Engineer: The target is the Gnk2-homologous domain of Arabidopsis thaliana putative cysteine-rich repeat secretory protein 21: YQNNFFMYNAKDVSGDIELFNKNTRDLLHELKEKANIKSKKDFMYAAGEKGLGEKKLYAMVQCTKDLTPNNCNVCLNWIMAKLPKCCKGKQGGRVLSTSCNFRYELYPF

The starting antibody Fv is: VH: QVQLQQSGAELMKPGASVKISCKATGYSFNMDRFEWVKQRPGHGLEWIGEIIEGFGYTNYNEKFKGKATFTADTSSNTAYMQLSSLTSEDSAVYYCARGPFKKSPNLQYWGQGTSVTVSS VL: DIKMTQSPSSMYASLGERVTITCKASQDIGKYLSWFQQKPGKSPKTLIYRADKLADGVPSRFSGSGSGQDYSLTISSLEYEDMGIYYCLQYYSVTKTFGSGTKLEIK

Predicted starting complex, target first:
Amino acid sequence: YQNNFFMYNAKDVSGDIELFNKNTRDLLHELKEKANIKSKKDFMYAAGEKGLGEKKLYAMVQCTKDLTPNNCNVCLNWIMAKLPKCCKGKQGGRVLSTSCNFRYELYPF
Amino acid sequence: QVQLQQSGAELMKPGASVKISCKATGYSFNMDRFEWVKQRPGHGLEWIGEIIEGFGYTNYNEKFKGKATFTADTSSNTAYMQLSSLTSEDSAVYYCARGPFKKSPNLQYWGQGTSVTVSS
Amino acid sequence: DIKMTQSPSSMYASLGERVTITCKASQDIGKYLSWFQQKPGKSPKTLIYRADKLADGVPSRFSGSGSGQDYSLTISSLEYEDMGIYYCLQYYSVTKTFGSGTKLEIK
């Protein structure tokens, strides 16, 4: 029932790849929690950034509005578990499903 | 029409384990969540947790962690709940319930219940 | 966990009477609330979801309302078949919680 689509920035991360992957997971997790706070127009969506020395990591998460907060969390956790297959060590990545998506890049988007 | 058929009543001894099944049949669009509910005699309903096999997702009420374990077999459209280390507090009727991931209500369809009696 | 305070715990009502049952959540649950009916010896049945949406096959005399922390189930004109126990459930949070139930008896 649940299909997903992977996209990634072809450029590899230089330096500490494990630290980059950890920072990416941590930022996406933080945004997942923010997206589920019921308030105003940005319900089911969150975007943010995290400094990585001289670089910045930019990310967003989004769920369709027909999900409950709990189901949004389930969907985002599921696609975030695809990070190793999708995007390990890449400067950017995106996983899309019918119910949720995320994206990260080293540039604002 | 979705129907949920649960396994039959169980009479158990303290310390034993029991496994309850819940088989979904009928036409069901996007039904991929099974939920479990406990009801002791003279008590209300208590949510145990849920499994969504398509997401590899299980979620337990903290009160039931270590007590309940969920599995599912997508090929037979059957969910299972195992209760371990049974005590008299586990004597109850256990329901499975199902609802689609999107648009429809949680706990839309209910099984008939499985009575578990733990005798000393 | 989000606590659901359901009231009354029991009540008697006459045929044709308007009946209202309430649930109060310990925090804003964003209308992620369902109502269930359980008749003696039967499985629960879903009446209302998303606070105010009528489930398929449920008579139109049932309605739900509320927002934030405060929610109500109303039966506009009580019928004999409506006797039973009514529960609310919040499904806003990861751990779902039921109210304690309201036993509805008919005189």

Where do they meet?

Analyst: On a helical stretch of the target from Pro69 to Trp78 and nearby loops, including Asp66 to Thr68. Numbering is sequential along each chain. Every structure and effect here is a computed prediction, with no lab measurement behind it.

Engineer: What about heavy arginine 33 to threonine with heavy phenylalanine 101 to glutamate?

Analyst: That candidate is a much poorer predicted binder. Arg33 hydrogen-bonds to target Asn71, while Phe101 lies against target Leu67, Asn71 and Val74. No reliable pose emerges, but shortening one and charging the other plausibly disrupts both contacts.

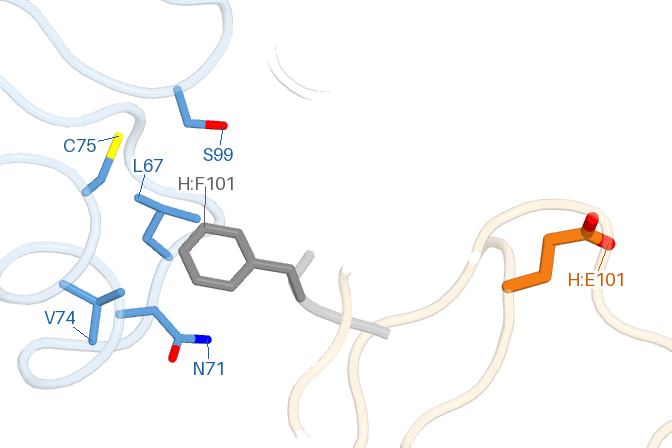
Heavy phenylalanine 101 to glutamate, overlaid on the earlier pose near target Leu67, Asn71 and Val74, with the old side chain gray, the new orange and target residues blue. These views use one predicted model apiece and draw its polar contacts as dashes; a bond that most other predictions lack is treated as absent in the text.

Engineer: Heavy arginine 33 to leucine, with light tyrosine 92 to glutamate?

Analyst: The pair is predicted to be strongly deleterious, and its placement is uncertain. Leucine's side chain cannot hydrogen-bond to target Asn71, and glutamate replaces a ring resting on target Pro69. Either could be responsible.

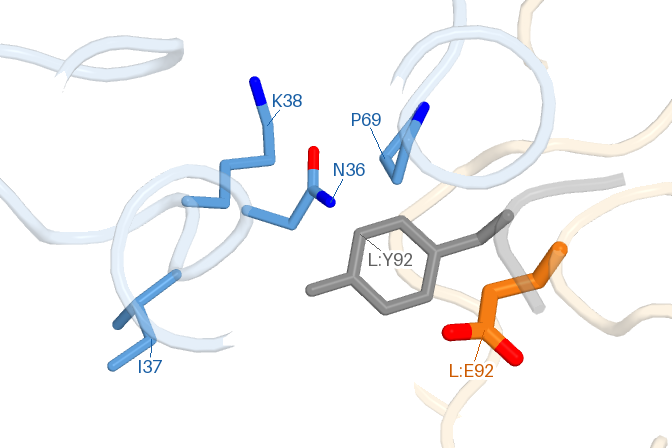
Light tyrosine 92 to glutamate, near target Lys38 and Pro69.

Engineer: Light valine 94 to alanine and light threonine 95 to proline?

Analyst: Together they are predicted to be very harmful. Val94 only grazes target Asn70 and Thr95 has no stable contact, so contacts explain little. Proline might distort the loop, though no dependable pose shows it.

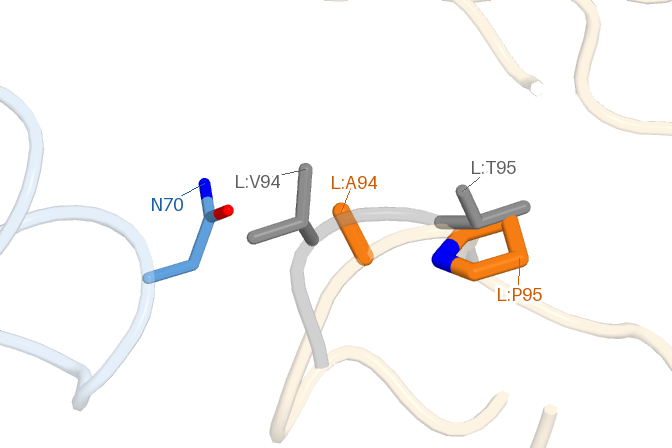
Light valine 94 to alanine and threonine 95 to proline, near target Asn70.

Engineer: Heavy phenylalanine 101 to leucine, plus light glycine 30 to glutamate?

Analyst: This is a far poorer predicted binder, with no settled pose. Leucine stays hydrophobic but may not cover target Leu67 and Val74 as the ring does. Gly30 merely brushes target Lys38, and the two effects cannot be separated.

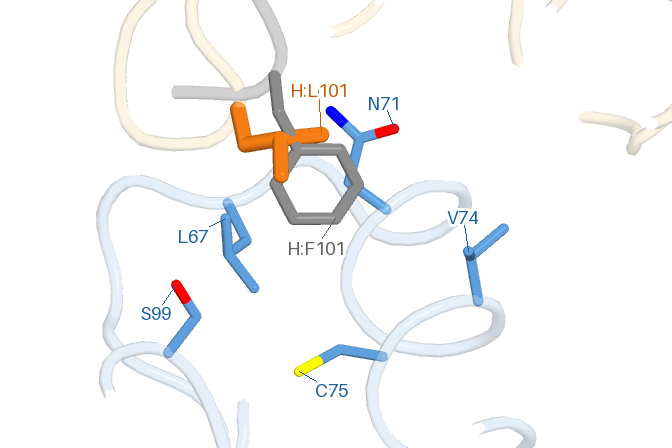
Heavy phenylalanine 101 to leucine, near target Leu67, Asn71 and Val74.

Engineer: And heavy phenylalanine 55 to glutamine alone?

Analyst: The swap is predicted to be harmful. Phe55 sits against target Gln2, Val74 and Trp78. Glutamine's position is unresolved, but a flexible amide probably suits this largely nonpolar patch less than a ring.

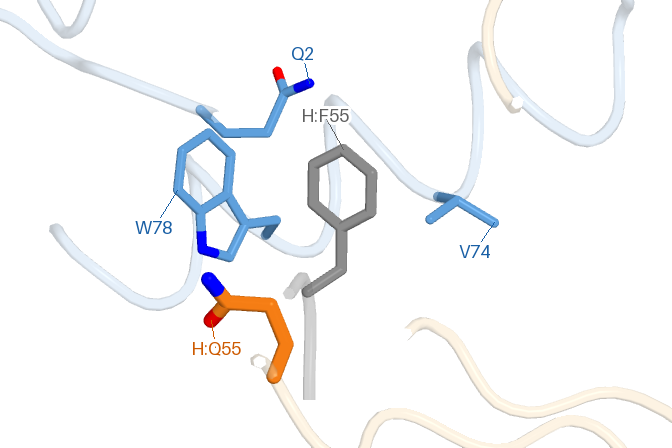
Heavy phenylalanine 55 to glutamine, overlaid on the earlier pose near target Gln2, Val74 and Trp78.

Engineer: Heavy phenylalanine 55 to tyrosine, with light valine 94 to lysine?

Analyst: That makes a poorer predicted binder. Tyrosine keeps the ring that meets target Trp78, while lysine brings length and charge near target Asn70. No trustworthy pose results, and neither swap can be singled out.

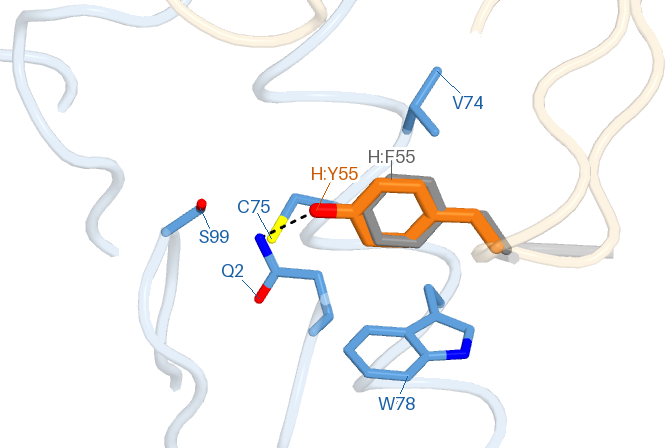
Heavy phenylalanine 55 to tyrosine, near target Val74, Cys75 and Trp78.

Engineer: Light tyrosine 32 to valine and light tyrosine 92 to serine?

Analyst: These are predicted to be highly deleterious. Both rings touch target Pro69, and Tyr32 also covers target Thr68. The new arrangement is unclear, but smaller side chains likely leave that surface bare.

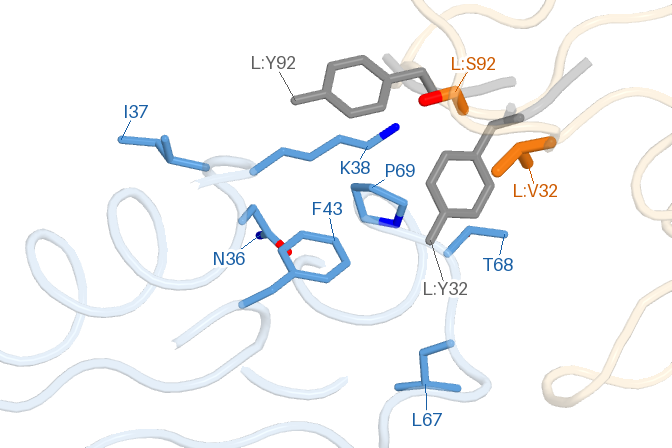
Light tyrosine 32 to valine and tyrosine 92 to serine, near target Thr68 and Pro69.

Engineer: Heavy phenylalanine 101 to glutamine, with light serine 93 to isoleucine?

Analyst: The candidate is a much poorer predicted binder and cannot be placed reliably. Ser93 hardly reaches target Asn70, so losing the ring on target Leu67 and Val74 seems the likelier cause, though Phe101 is not changed alone.

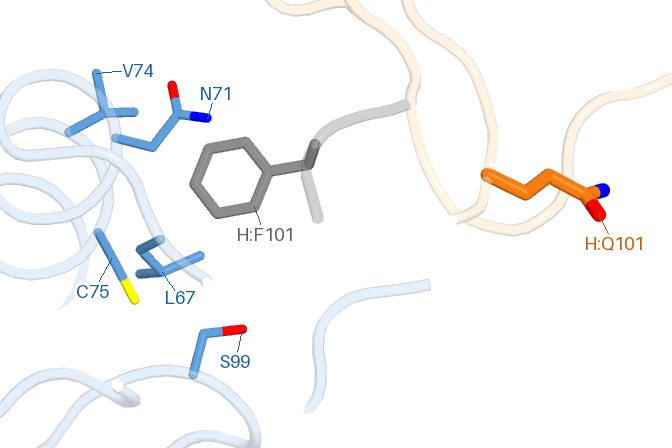
Heavy phenylalanine 101 to glutamine, overlaid on the earlier pose near target Leu67, Asn71 and Val74.

Engineer: Heavy serine 104 to glycine?

Analyst: It is predicted to be beneficial and becomes the running best. Neither residue holds a contact with the target, but heavy Phe101 now also reaches target Cys75. Glycine's flexibility may let their shared loop, CDR-H3, settle closer.

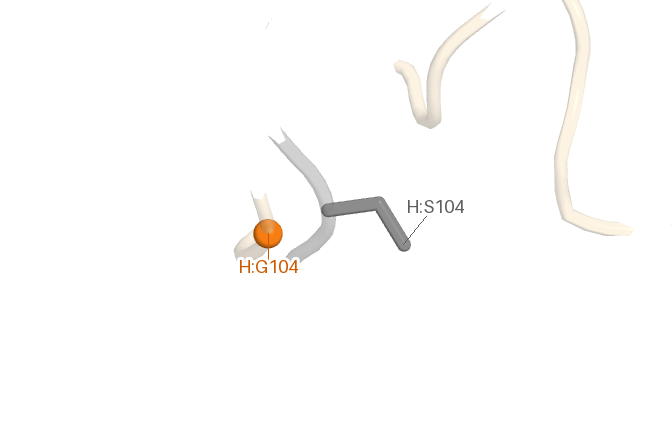
Heavy serine 104 to glycine, with no target residue near enough to draw.

Engineer: On that background, heavy tyrosine 57 to arginine?

Analyst: This swap is predicted to be very harmful. Tyr57 leans on target Val74, and a charged, flexible chain is presumably a poor partner for valine. There is no reliable pose to confirm that.

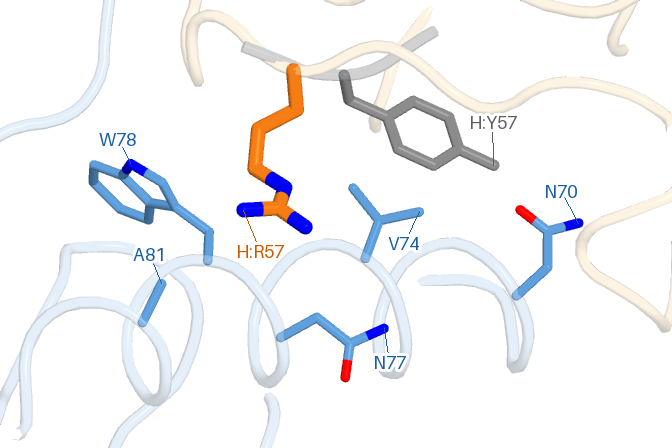
Heavy tyrosine 57 to arginine, near target Val74 and Trp78.

Engineer: Heavy lysine 102 to asparagine, with light tyrosine 92 to glycine?

Analyst: The pair is predicted to be neutral, so the running best stands. Lys102 forms a salt bridge with target Asp66 and a hydrogen bond to target Thr98's backbone. Asparagine instead hydrogen-bonds to target Ser99, perhaps compensating. Tyr92 here only skims target Asn70, leaving glycine little to lose.

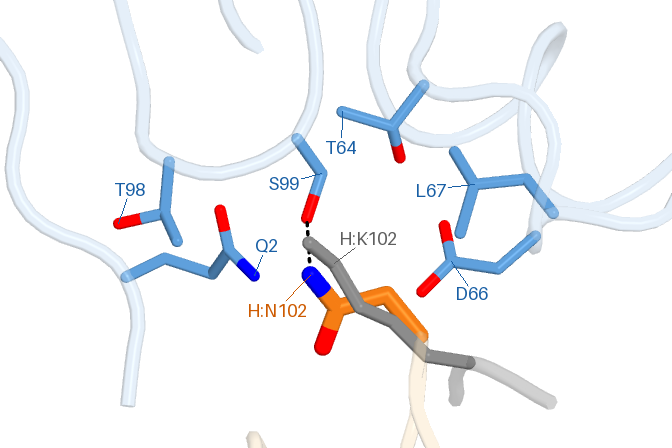
Heavy lysine 102 to asparagine, near target Asp66, Thr98 and Ser99.

Engineer: Heavy phenylalanine 55 to tyrosine, with heavy lysine 102 to arginine?

Analyst: This is a far better predicted binder, and both swaps join Gly104 in the running best. Tyr55 keeps target Val74 and Trp78, trading Gln2 for Cys75. Arg102 retains the salt bridge and backbone hydrogen bond, and its broader tip may help it reach target Thr64, in place of Ser99. Heavy Asn30 and Met31 also gain contacts with target Tyr1 and Trp78, respectively. Credit belongs to the pair, but tyrosine's earlier setback may reflect light Lys94 or the different background.

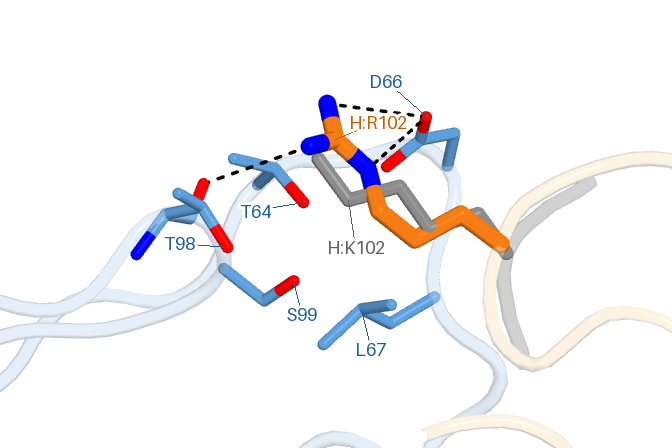
Heavy lysine 102 to arginine, near target Thr64, Asp66 and Thr98.

Engineer: Heavy glycine 54 to alanine, with light valine 94 to threonine?

Analyst: The combination is predicted to be deleterious. Thr94 gains a hydrogen bond to target Asn70, and heavy Tyr55 one to target Gln2. Ala54, like glycine, scarcely meets target Trp78. However, the new contacts of heavy Asn30, Met31 and Tyr55 with target Tyr1, Trp78 and Cys75 disappear, which may outweigh those bonds.

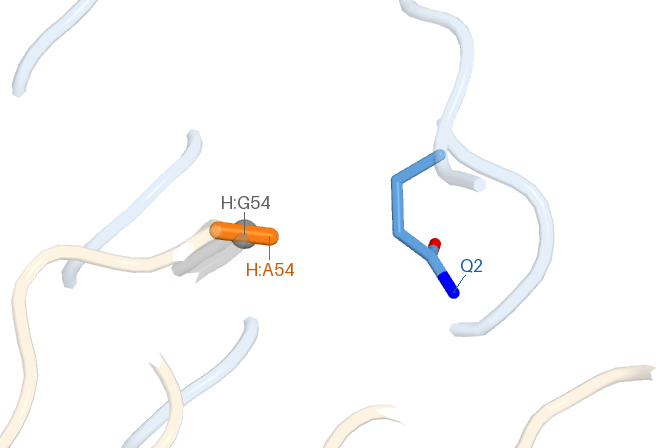
Heavy glycine 54 to alanine, near target Gln2.

Engineer: Light tyrosine 92 to glycine by itself?

Analyst: It is predicted to be harmless, with no gain to carry forward. Only faint contacts with target Pro69 and Asn70 go. That suggests the earlier losses involving Tyr92 owe more to heavy Arg33 and light Tyr32, although the background differs.

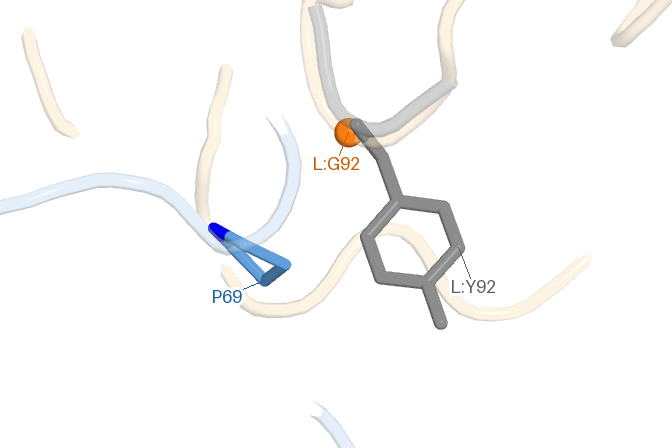
Light tyrosine 92 to glycine, near target Pro69.

Engineer: Light serine 93 to threonine and light valine 94 to threonine?

Analyst: They give a much poorer predicted binder. Position 93 stays clear of the target, and Thr94 again hydrogen-bonds to target Asn70. The contacts do not account for the drop.

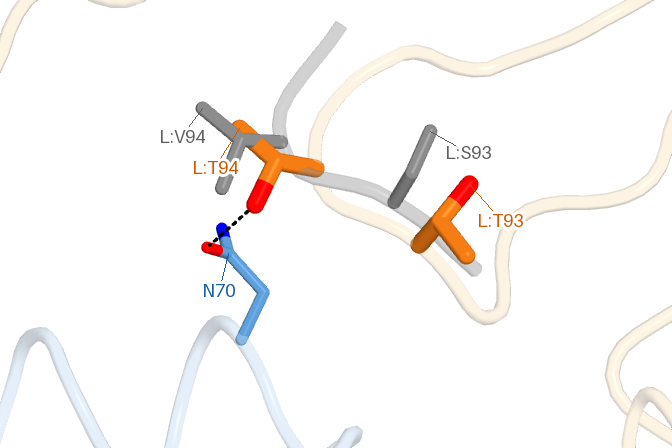
Light serine 93 to threonine and valine 94 to threonine, near target Asn70.

Engineer: Heavy glycine 54 to alanine, with light tyrosine 92 to glycine?

Analyst: This candidate is a poorer predicted binder. Ala54 now touches target Tyr1 and heavy Tyr55 touches target Gln2, but heavy Met31 loses target Trp78. Since Gly92 alone is neutral, alanine is the likely cause, perhaps because its methyl group shifts the loop.

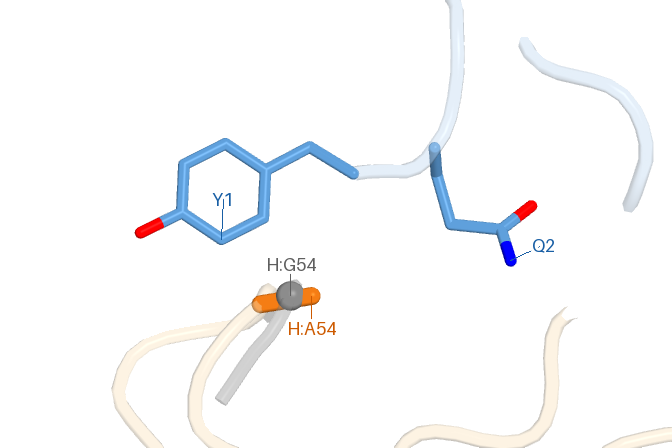
Heavy glycine 54 to alanine, near target Tyr1 and Gln2.

Engineer: Heavy arginine 33 to leucine, with heavy glycine 54 to isoleucine?

Analyst: These swaps are predicted to be severely harmful, leaving no credible pose. Leucine removes the side chain that bonds to target Asn71, and isoleucine adds bulk where even alanine seems unwelcome. Both may contribute.

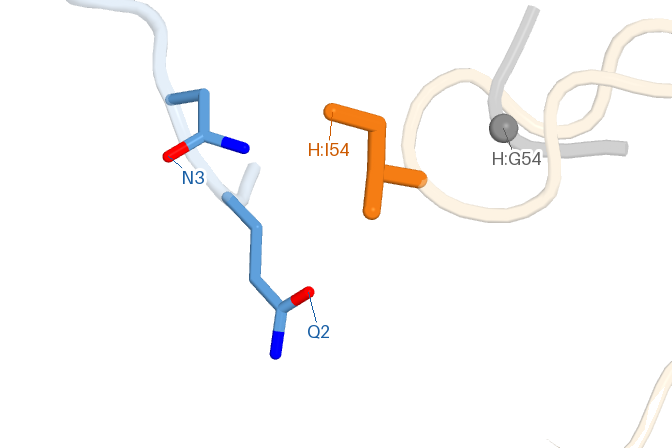
Heavy glycine 54 to isoleucine, near target Gln2 and Asn3.

Engineer: Which design comes out best overall?

Analyst: The one with heavy Tyr55, Arg102 and Gly104, a far better predicted binder than the start, with moderate confidence in its interface: VH: QVQLQQSGAELMKPGASVKISCKATGYSFNMDRFEWVKQRPGHGLEWIGEIIEGYGYTNYNEKFKGKATFTADTSSNTAYMQLSSLTSEDSAVYYCARGPFRKGPNLQYWGQGTSVTVSS VL: DIKMTQSPSSMYASLGERVTITCKASQDIGKYLSWFQQKPGKSPKTLIYRADKLADGVPSRFSGSGSGQDYSLTISSLEYEDMGIYYCLQYYSVTKTFGSGTKLEIK

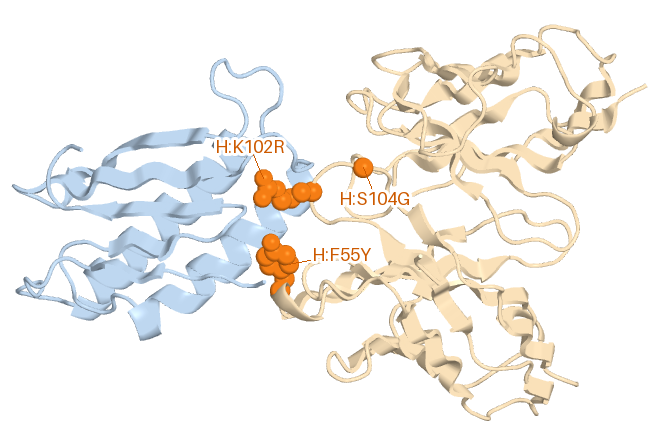
The whole final complex, target pale blue and binder pale orange, with side chains that differ from the start as orange spheres.

Engineer: So what does this target want from a binder?

Analyst: The predictions favor aromatic rings at heavy 55, 57 and 101, covering target Leu67, Val74, Cys75 and Trp78, and light Tyr32 and Tyr91 over the Thr68 and Pro69 patch. They favor heavy Arg33 bonding to target Asn71, and heavy Arg102, in combination with Tyr55, with its salt bridge to target Asp66. Glycine suits heavy 54 and 104, while light 92 can do without its ring.

They disfavor replacing the central heavy rings with flexible polar or charged side chains, adding bulk at heavy 54, and altering light 93 to 95, although much of that evidence comes from paired swaps. An extra hydrogen bond to target Asn70 is not enough to improve predicted binding.